# Nanobody mutations against a sugar ABC transporter ATPase

The target is a protein from Aquimarina annotated as a sugar ABC transporter ATPase, possibly just one domain of it. Its site combines an acidic and aromatic helix with nearby strands and a glycine-containing loop. Every structure and binding effect described here is predicted by computation, not measured.

Target sequence: MSDTYISIVPTKIEKGKAAMLAEKFKSKLITDKIISKDCTPSENVASILVNNDDKFKSLENNKLEIVTNRKVFENGGNGLVEITCSKCDFDIIESNWMDAVEEWYYDSGKDDFRCPNCSNQTSITEYLFNPQWGFSELGFTFWNWPEFTEKFVSEIENLLGSKVGIVYGRI

Starting nanobody: QVQLVESGGGLVQAEGSLRLSCLVSGDLGIIFILGWYRQAPGKQREFVARIFTTGRTNYADSVRGRFTISKDNSKKTLYLQMGSLQPEDTAVYYCRLESSIDYWGQGTQVTVSS

The predicted pose of the binder on its target:
């Protein structure tokens, strides 16, 4: 019916390193036989999935998509419940927060958003989106894959040298 | 599913004008960026212009001041007004929607004769 995805999005990466980290990620998954060179699931894919099941391999839309350009990783156009200030938990969803997201996208240096409740001023990317979003120049989108184990996610964090966000979407 | 259908391409003399349209079918989502890209024979596809959900625009340097991107939300249509066209603007022009995933149209040919 609908397609789902899971995006693994590092929370911080060194400027200019997206392509190198993307190759490092891809090479590891190929070496471990999680994906084939064409980014489709391979023989060991079940080992990194919570359900330990590889039946999704038979789906026509099950590729890993590697993103190395600046992008807002979101949930598929709906389902956003709240955006809360990290200092006071005030929900800014009824504000002009989208203007700050645009400034982030253009990398203008002007993506700060001032919380109207506590006056804390920080990048819009440091606000807490529920469900989670990702803001990055690097991301890994897995089309129609089952959920990953915590062990796999931790291994990816170590590989990339960054904590990651896990962004779920449906379209 | 989202589908993008371009129209408005054709043959035009240098210094002429064309308006491209891109009809979007389907749901656009909360955050989306609509844009135009082009690919000349033997070259890589290149960015031309984009418009963000908020209405802000961004242009490639090679078209700034000559091209204008706009959208009509009620008609779900993206436009590219191209003025002062030159032979180097000859290309297939593609509409792109950046949202949850990238969507591309099939392209429309623009040919600028001297």
């Amino acid at each position: 019916m609908s397609d789902t995805y899971i995006s693994i999005v590092p929370t911080k990466i060194e400027k200019g390193k997206a392509a190198m980290l993307a190759e490092k990620f891809k090479s590891k998954l190929i070496t471990d036989k999680i994906i084939s060179k064409d980014c489709t699931p391979s023989e060991n894919v079940a080992s990194i999935l919570v359900n330990n099941d590889d039946k999704f391999k038979s789906l026509e839309n099950n590729k890993l998509e590697i993103v190395t350009n600046r992008k807002v990783f979101e949930n598929g156009g709906n389902g956003l419940v709240e955006i809360t200030c990290s200092k006071c938990d005030f929900d800014i969803i009824e504000s002009n927060w989208m203007d700050a997201v645009e400034e982030w996208y253009y990398d203008s240096g002007k993506d700060d958003f001032r919380c109207p409740n506590c006056s804390n001023q920080t990048s819009i990317t440091e606000y807490l989106f529920n469900p989670q979003w990702g803001f990055s120049e690097l991301g890994f989108t897995f089309w129609n894959w089952p959920e990953f184990t915590e062990k796999f996610v931790s291994e990816i964090e170590n590989l990339l040298g960054s904590k990651v966000g896990i962004v779920y979407g449906r379209i | 599913q989202v589908q993008l259908v371009e129209s408005g391409g054709g043959l035009v003399q240098a210094e002429g004008s064309l308006r491209l349209s891109c009809l979007v079918s389907g749901d656009l989502g909360i955050i989306f960026i609509l844009g135009w890209y082009r690919q000349a024979p033997g070259k890589q596809r290149e960015f031309v212009a984009r418009i963000f959900t908020t209405g802000r625009t961004n242009y490639a340097d090679s078209v700034r001041g000559r091209f204008t991107i706009s959208k009509d939300n009620s008609k779900k249509t993206l436009y590219l007004q191209m003025g002062s066209l030159q032979p180097e603007d000859t290309a297939v022009y593609y509409c792109r929607l950046e949202s949850s995933i990238d969507y591309w149209g099939q392209g429309t040919q623009v040919t600028v004769s001297s």

Numbering is sequential along each chain, rather than by an antibody scheme. Each mutant is compared with the parent, the best design up to that point.

## S100->I

Q: What does isoleucine do at this CDR3 position?

A: Predicted binding is greatly improved, and this becomes the parent. Serine hydrogen-bonds to target E74 and G76. Isoleucine gives up those bonds, keeps the contacts with target Y5 and K71, and packs against E74, W143 and I171. Binder I30 also gains a backbone bond to E74. Covering nonpolar surface probably outweighs the lost polar contacts.

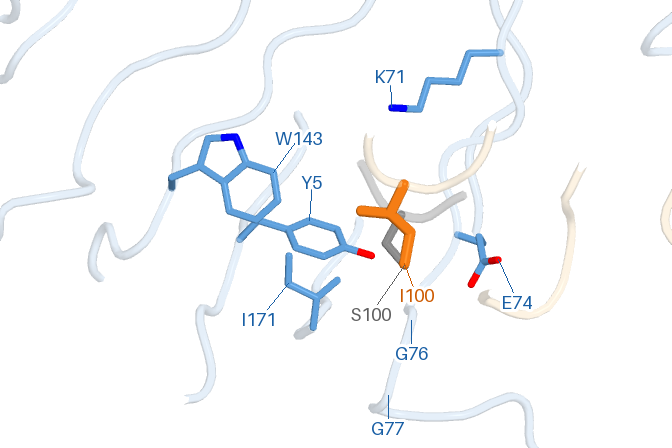
S100->I near target Y5, E74, W143 and I171, with the old side chain gray, the new one orange and target residues blue. Only one of the repeated predictions is pictured each time, with dashes for its possible hydrogen bonds; the text goes by what most predictions agree on, which may be fewer bonds.

## I30->Y + R56->F

Q: How do aromatics fare here in CDR1 and CDR2?

A: The calculation strongly disfavors them and finds no reliable pose. In the parent, I30 rests against target E74 and W133, while R56 forms salt bridges with E102 and E103. Phenylalanine cannot pair with those acids, and tyrosine may be too bulky.

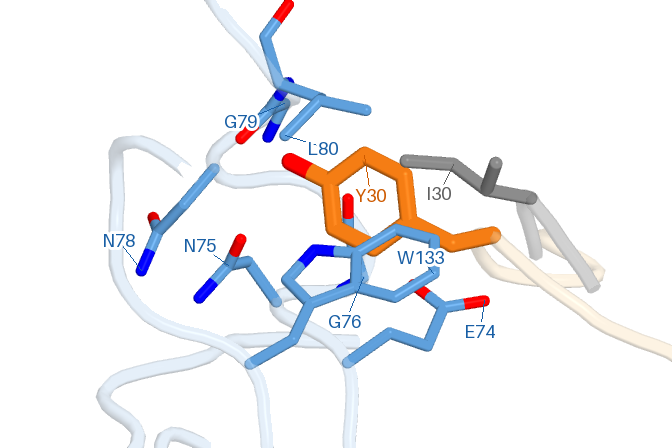
I30->Y overlaid on the parent's pose, near target E74, L80 and W133.

## T53->L + T54->F

Q: What follows from enlarging these CDR2 threonines?

A: The predicted effect is strongly negative, and the placement is uncertain. Both threonines touch target M98, and T54 hydrogen-bonds to E102. The replacements lack a hydroxyl and may crowd the helix.

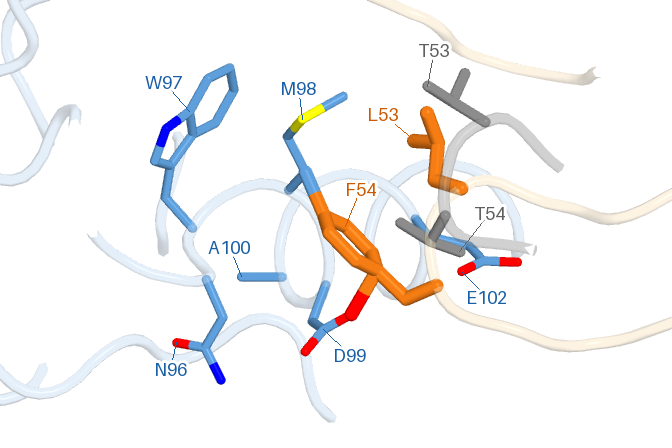
T53->L + T54->F near target M98, D99 and E102.

## I30->E

Q: How does an acid behave at this CDR1 position?

A: It underperforms in silico. Glutamate keeps isoleucine's contacts with target E74 and W133 and adds G77, while binder T53 loses M98. A negative charge beside an acid and a tryptophan is plausibly costly, even with the contacts retained.

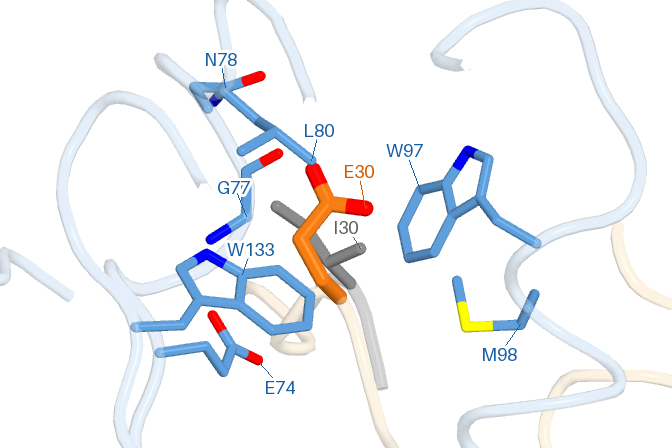
I30->E near target E74, G77 and W133.

## I33->V + R56->K + I100->S

Q: What happens with shorter side chains across the CDRs?

A: Predicted binding is sharply reduced, with no dependable pose. In the parent, I33 touches target Y105, R56 pairs with E102 and E103, and I100 covers Y5, W143 and I171. Restoring serine undoes the earlier gain and could suffice to explain this, so the conservative swaps cannot be judged.

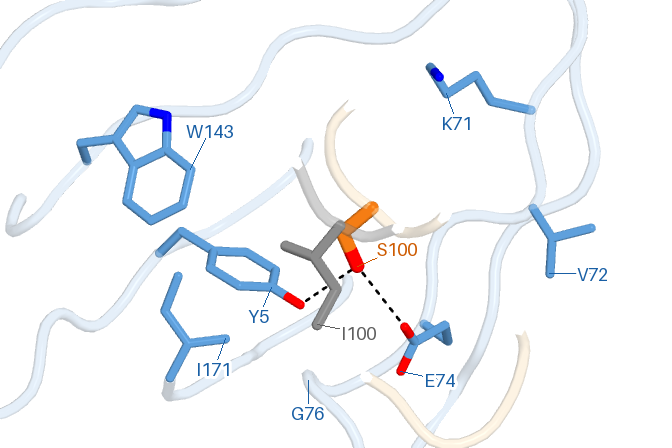
I100->S near target Y5, W143 and I171.

## I31->L + E98->L

Q: What do leucines do here in CDR1 and CDR3?

A: They are computed to be highly unfavorable, and the complex is not confidently placed. Binder I31 fits against target V72, M98, V101 and W133, and binder E98 hydrogen-bonds to target Y105. Altered shape at 31 or the missing acceptor at 98 could be responsible.

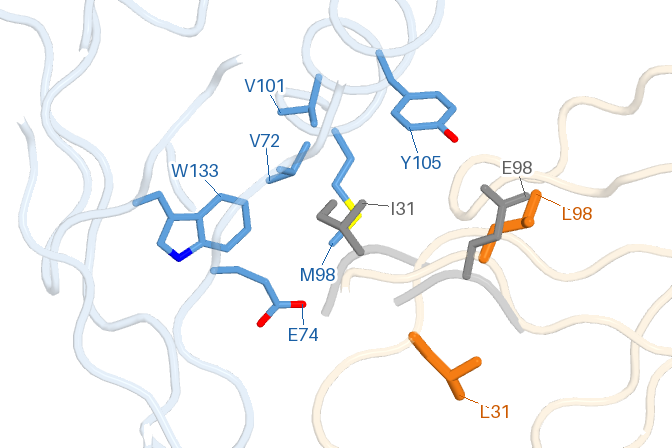
I31->L + E98->L overlaid on the parent's pose, near target V72, M98 and Y105.

## I30->T + F52->Y + S99->L

Q: How does this combination across the CDRs compare?

A: It underperforms badly in silico, without a trustworthy pose. In the parent, I30 contacts target E74 and W133, F52 lies against E102, Y105 and Y106, and S99 only grazes K71. Threonine offers less nonpolar surface and the others add bulk, but their effects cannot be separated.

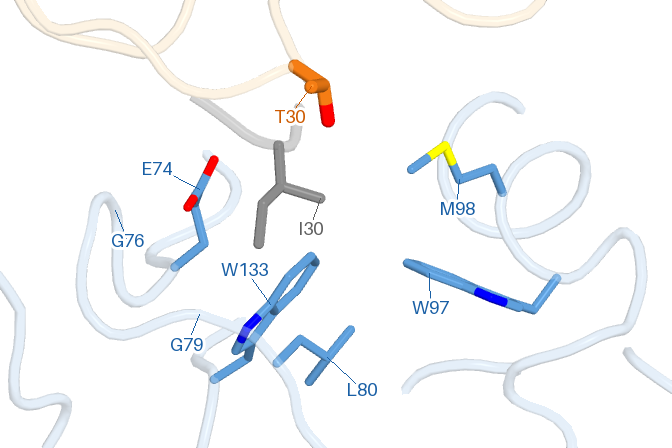
I30->T overlaid on the parent's pose, near target E74, L80 and W133.

## I101->R

Q: What does a long, basic side chain do in CDR3?

A: The predicted effect is positive, giving a new parent. Isoleucine packs against target W143 and I171. Arginine lets go of I171, stays on W143 and hydrogen-bonds to N61. Its hydrocarbon stem probably preserves some packing while its tip reaches a polar partner.

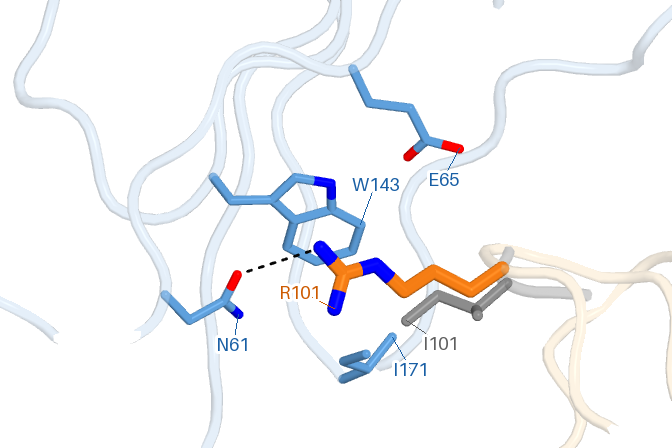
I101->R near target N61, W143 and I171.

## I30->M + S99->G

Q: What comes of added flexibility in CDR1 and CDR3?

A: The pair is favored by the calculation and carried forward. Methionine keeps the backbone bond to target E74 and the W133 contact, and extends to G77, L80, W97 and M98. Glycine retains serine's backbone bond to K71. A pliable nonpolar chain may suit position 30 better than the polar or aromatic ones tried, though glycine could share the credit.

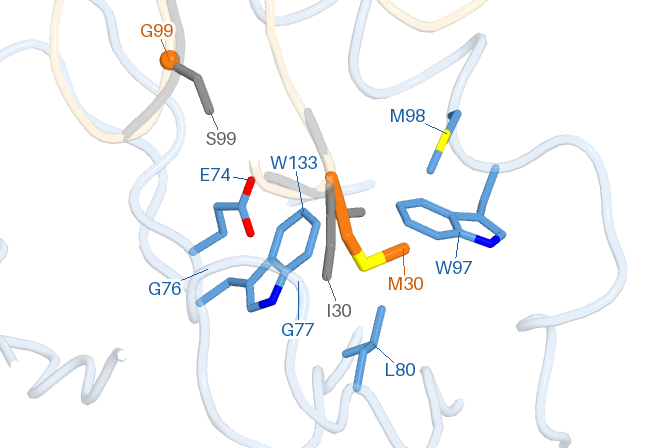
I30->M + S99->G near target L80, W97, M98 and W133.

## G29->N

Q: What happens when this CDR1 glycine gains a side chain?

A: Predicted binding is greatly reduced, and the pose becomes uncertain. G29 only brushes target E74, G76 and G77, so lost contacts explain little. There may be no room for a side chain, or CDR1 may need glycine's backbone freedom.

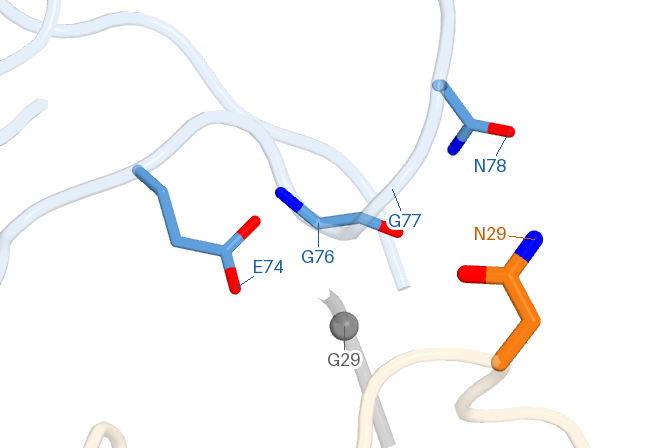
G29->N overlaid on the parent's pose, near target E74, G76 and G77.

## D27->S + T54->D

Q: How does removing a CDR1 acid and adding one in CDR2 work out?

A: It is strongly disfavored by the calculation, with no settled pose. D27 makes only glancing contact with target G76 and I171, whereas T54 touches M98 and hydrogen-bonds to E102. Aspartate could repel that glutamate, though neither mutation is tested alone.

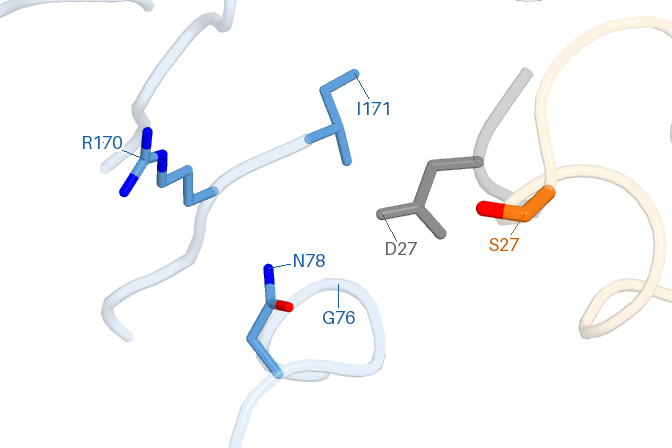
D27->S overlaid on the parent's pose, near target G76, R170 and I171.

## G29->L + I33->T + F52->W

Q: What results from resizing these CDR1 and CDR2 residues?

A: The predicted effect is strongly negative, and the nanobody sits differently. L29 has no lasting target contact, and position 33 leaves target Y105 to skim the E74 loop. Position 52 abandons E102, Y105 and Y106 for G76 and I171. The added bulk may be incompatible with the parent's pose.

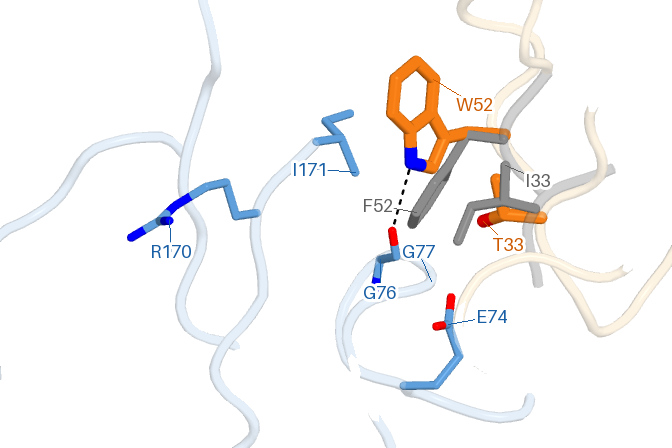
F52->W + I33->T near target G76, G77 and I171, with the parent overlaid on the mutant's pose.

## I31->F + F52->L

Q: What if CDR1 gains a ring and CDR2 loses one?

A: This mutant outperforms in silico and becomes the parent. F31 keeps target V72, M98 and V101, trading W133 for E102 and Y105. L52 leaves Y105 but stays on E102 and Y106. Binder T54 gains contacts with E102, while binder E98 loses its bond to Y105. The smaller leucine may make room for the new ring, so the mutations could be interdependent.

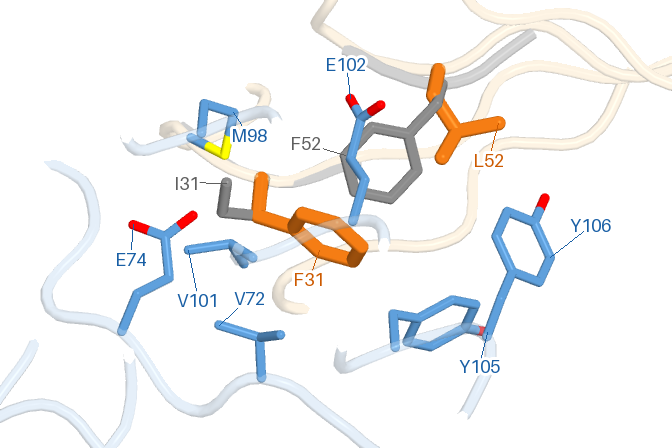
I31->F + F52->L near target V72, M98, E102, Y105 and Y106.

## D27->E + R101->L + Y103->L

Q: How do a longer CDR1 acid and CDR3 leucines fare?

A: Predicted binding is improved, and all are carried forward. Where D27 only grazes the target, E27 packs against G76, G77 and I171. L101 drops the N61 bond, keeps W143 and regains I171. Binder position 103 loses its faint I171 contact, and binder E98 recovers its bond to Y105. Closer packing around I171 may explain the shared gain.

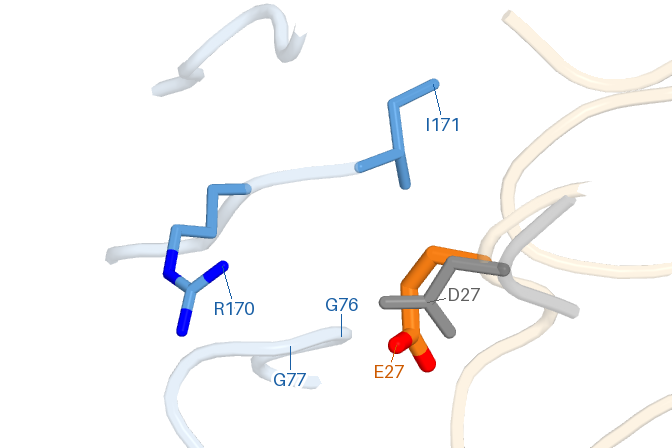
D27->E near target G76, G77, R170 and I171.

## F31->Y + L101->F

Q: What do larger side chains do at these CDR1 and CDR3 positions?

A: They are computed to be very unfavorable, and no convincing pose emerges. F31 nestles among target V72, M98, V101 and Y105, where a hydroxyl might be buried without a partner. L101 lies against W143 and I171, where a rigid ring might clash. Either could be responsible.

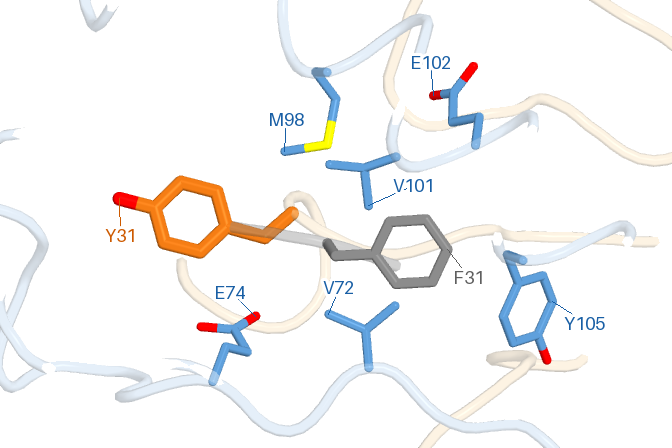
F31->Y overlaid on the parent's pose, near target V72, M98, V101 and Y105.

## The resulting design

The best design carries D27->E + I30->M + I31->F + F52->L + S99->G + S100->I + I101->L + Y103->L. Its predicted binding is greatly improved over the start, and its interface is modelled with confidence.

Final nanobody: QVQLVESGGGLVQAEGSLRLSCLVSGELGMFFILGWYRQAPGKQREFVARILTTGRTNYADSVRGRFTISKDNSKKTLYLQMGSLQPEDTAVYYCRLEGILDLWGQGTQVTVSS

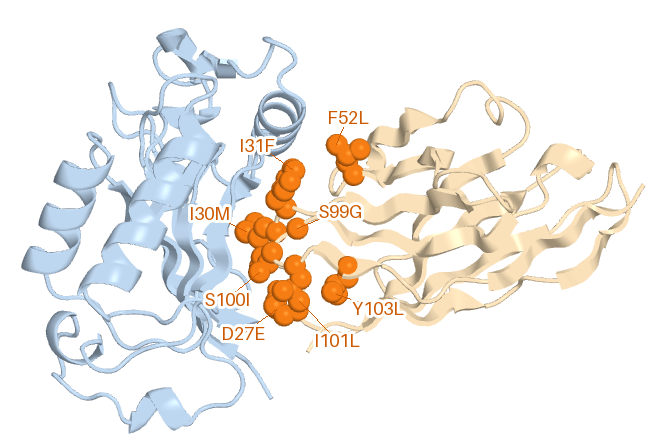
The whole final complex, with the target pale blue, the binder pale orange and side chains that differ from the start as orange spheres.

## What this target wants

The predictions favor well-fitted nonpolar side chains in CDR1 and CDR3. The clearest case is isoleucine at binder 100, against target Y5 and I171. Methionine at 30 reaches target L80, W97 and W133, and phenylalanine at 31, paired with leucine at 52, packs against the helix. Position 101 covers target W143 with leucine or arginine, and glutamate at 27 lies against target G76, G77 and I171.

The favored designs also keep polar anchors. Binder T54 and R56 meet the helix's acids, binder E98 bonds to target Y105 in the final model, and backbone bonds hold target K71 and E74.

The calculations argue against serine at binder 100, an acid at 30 and replacing G29. More tentatively, since these changes come only in combinations, they discourage tyrosine at 30 or 31, larger rings at 52, bulk at 53 or 54, an acid at 54, and phenylalanine at 56 or 101.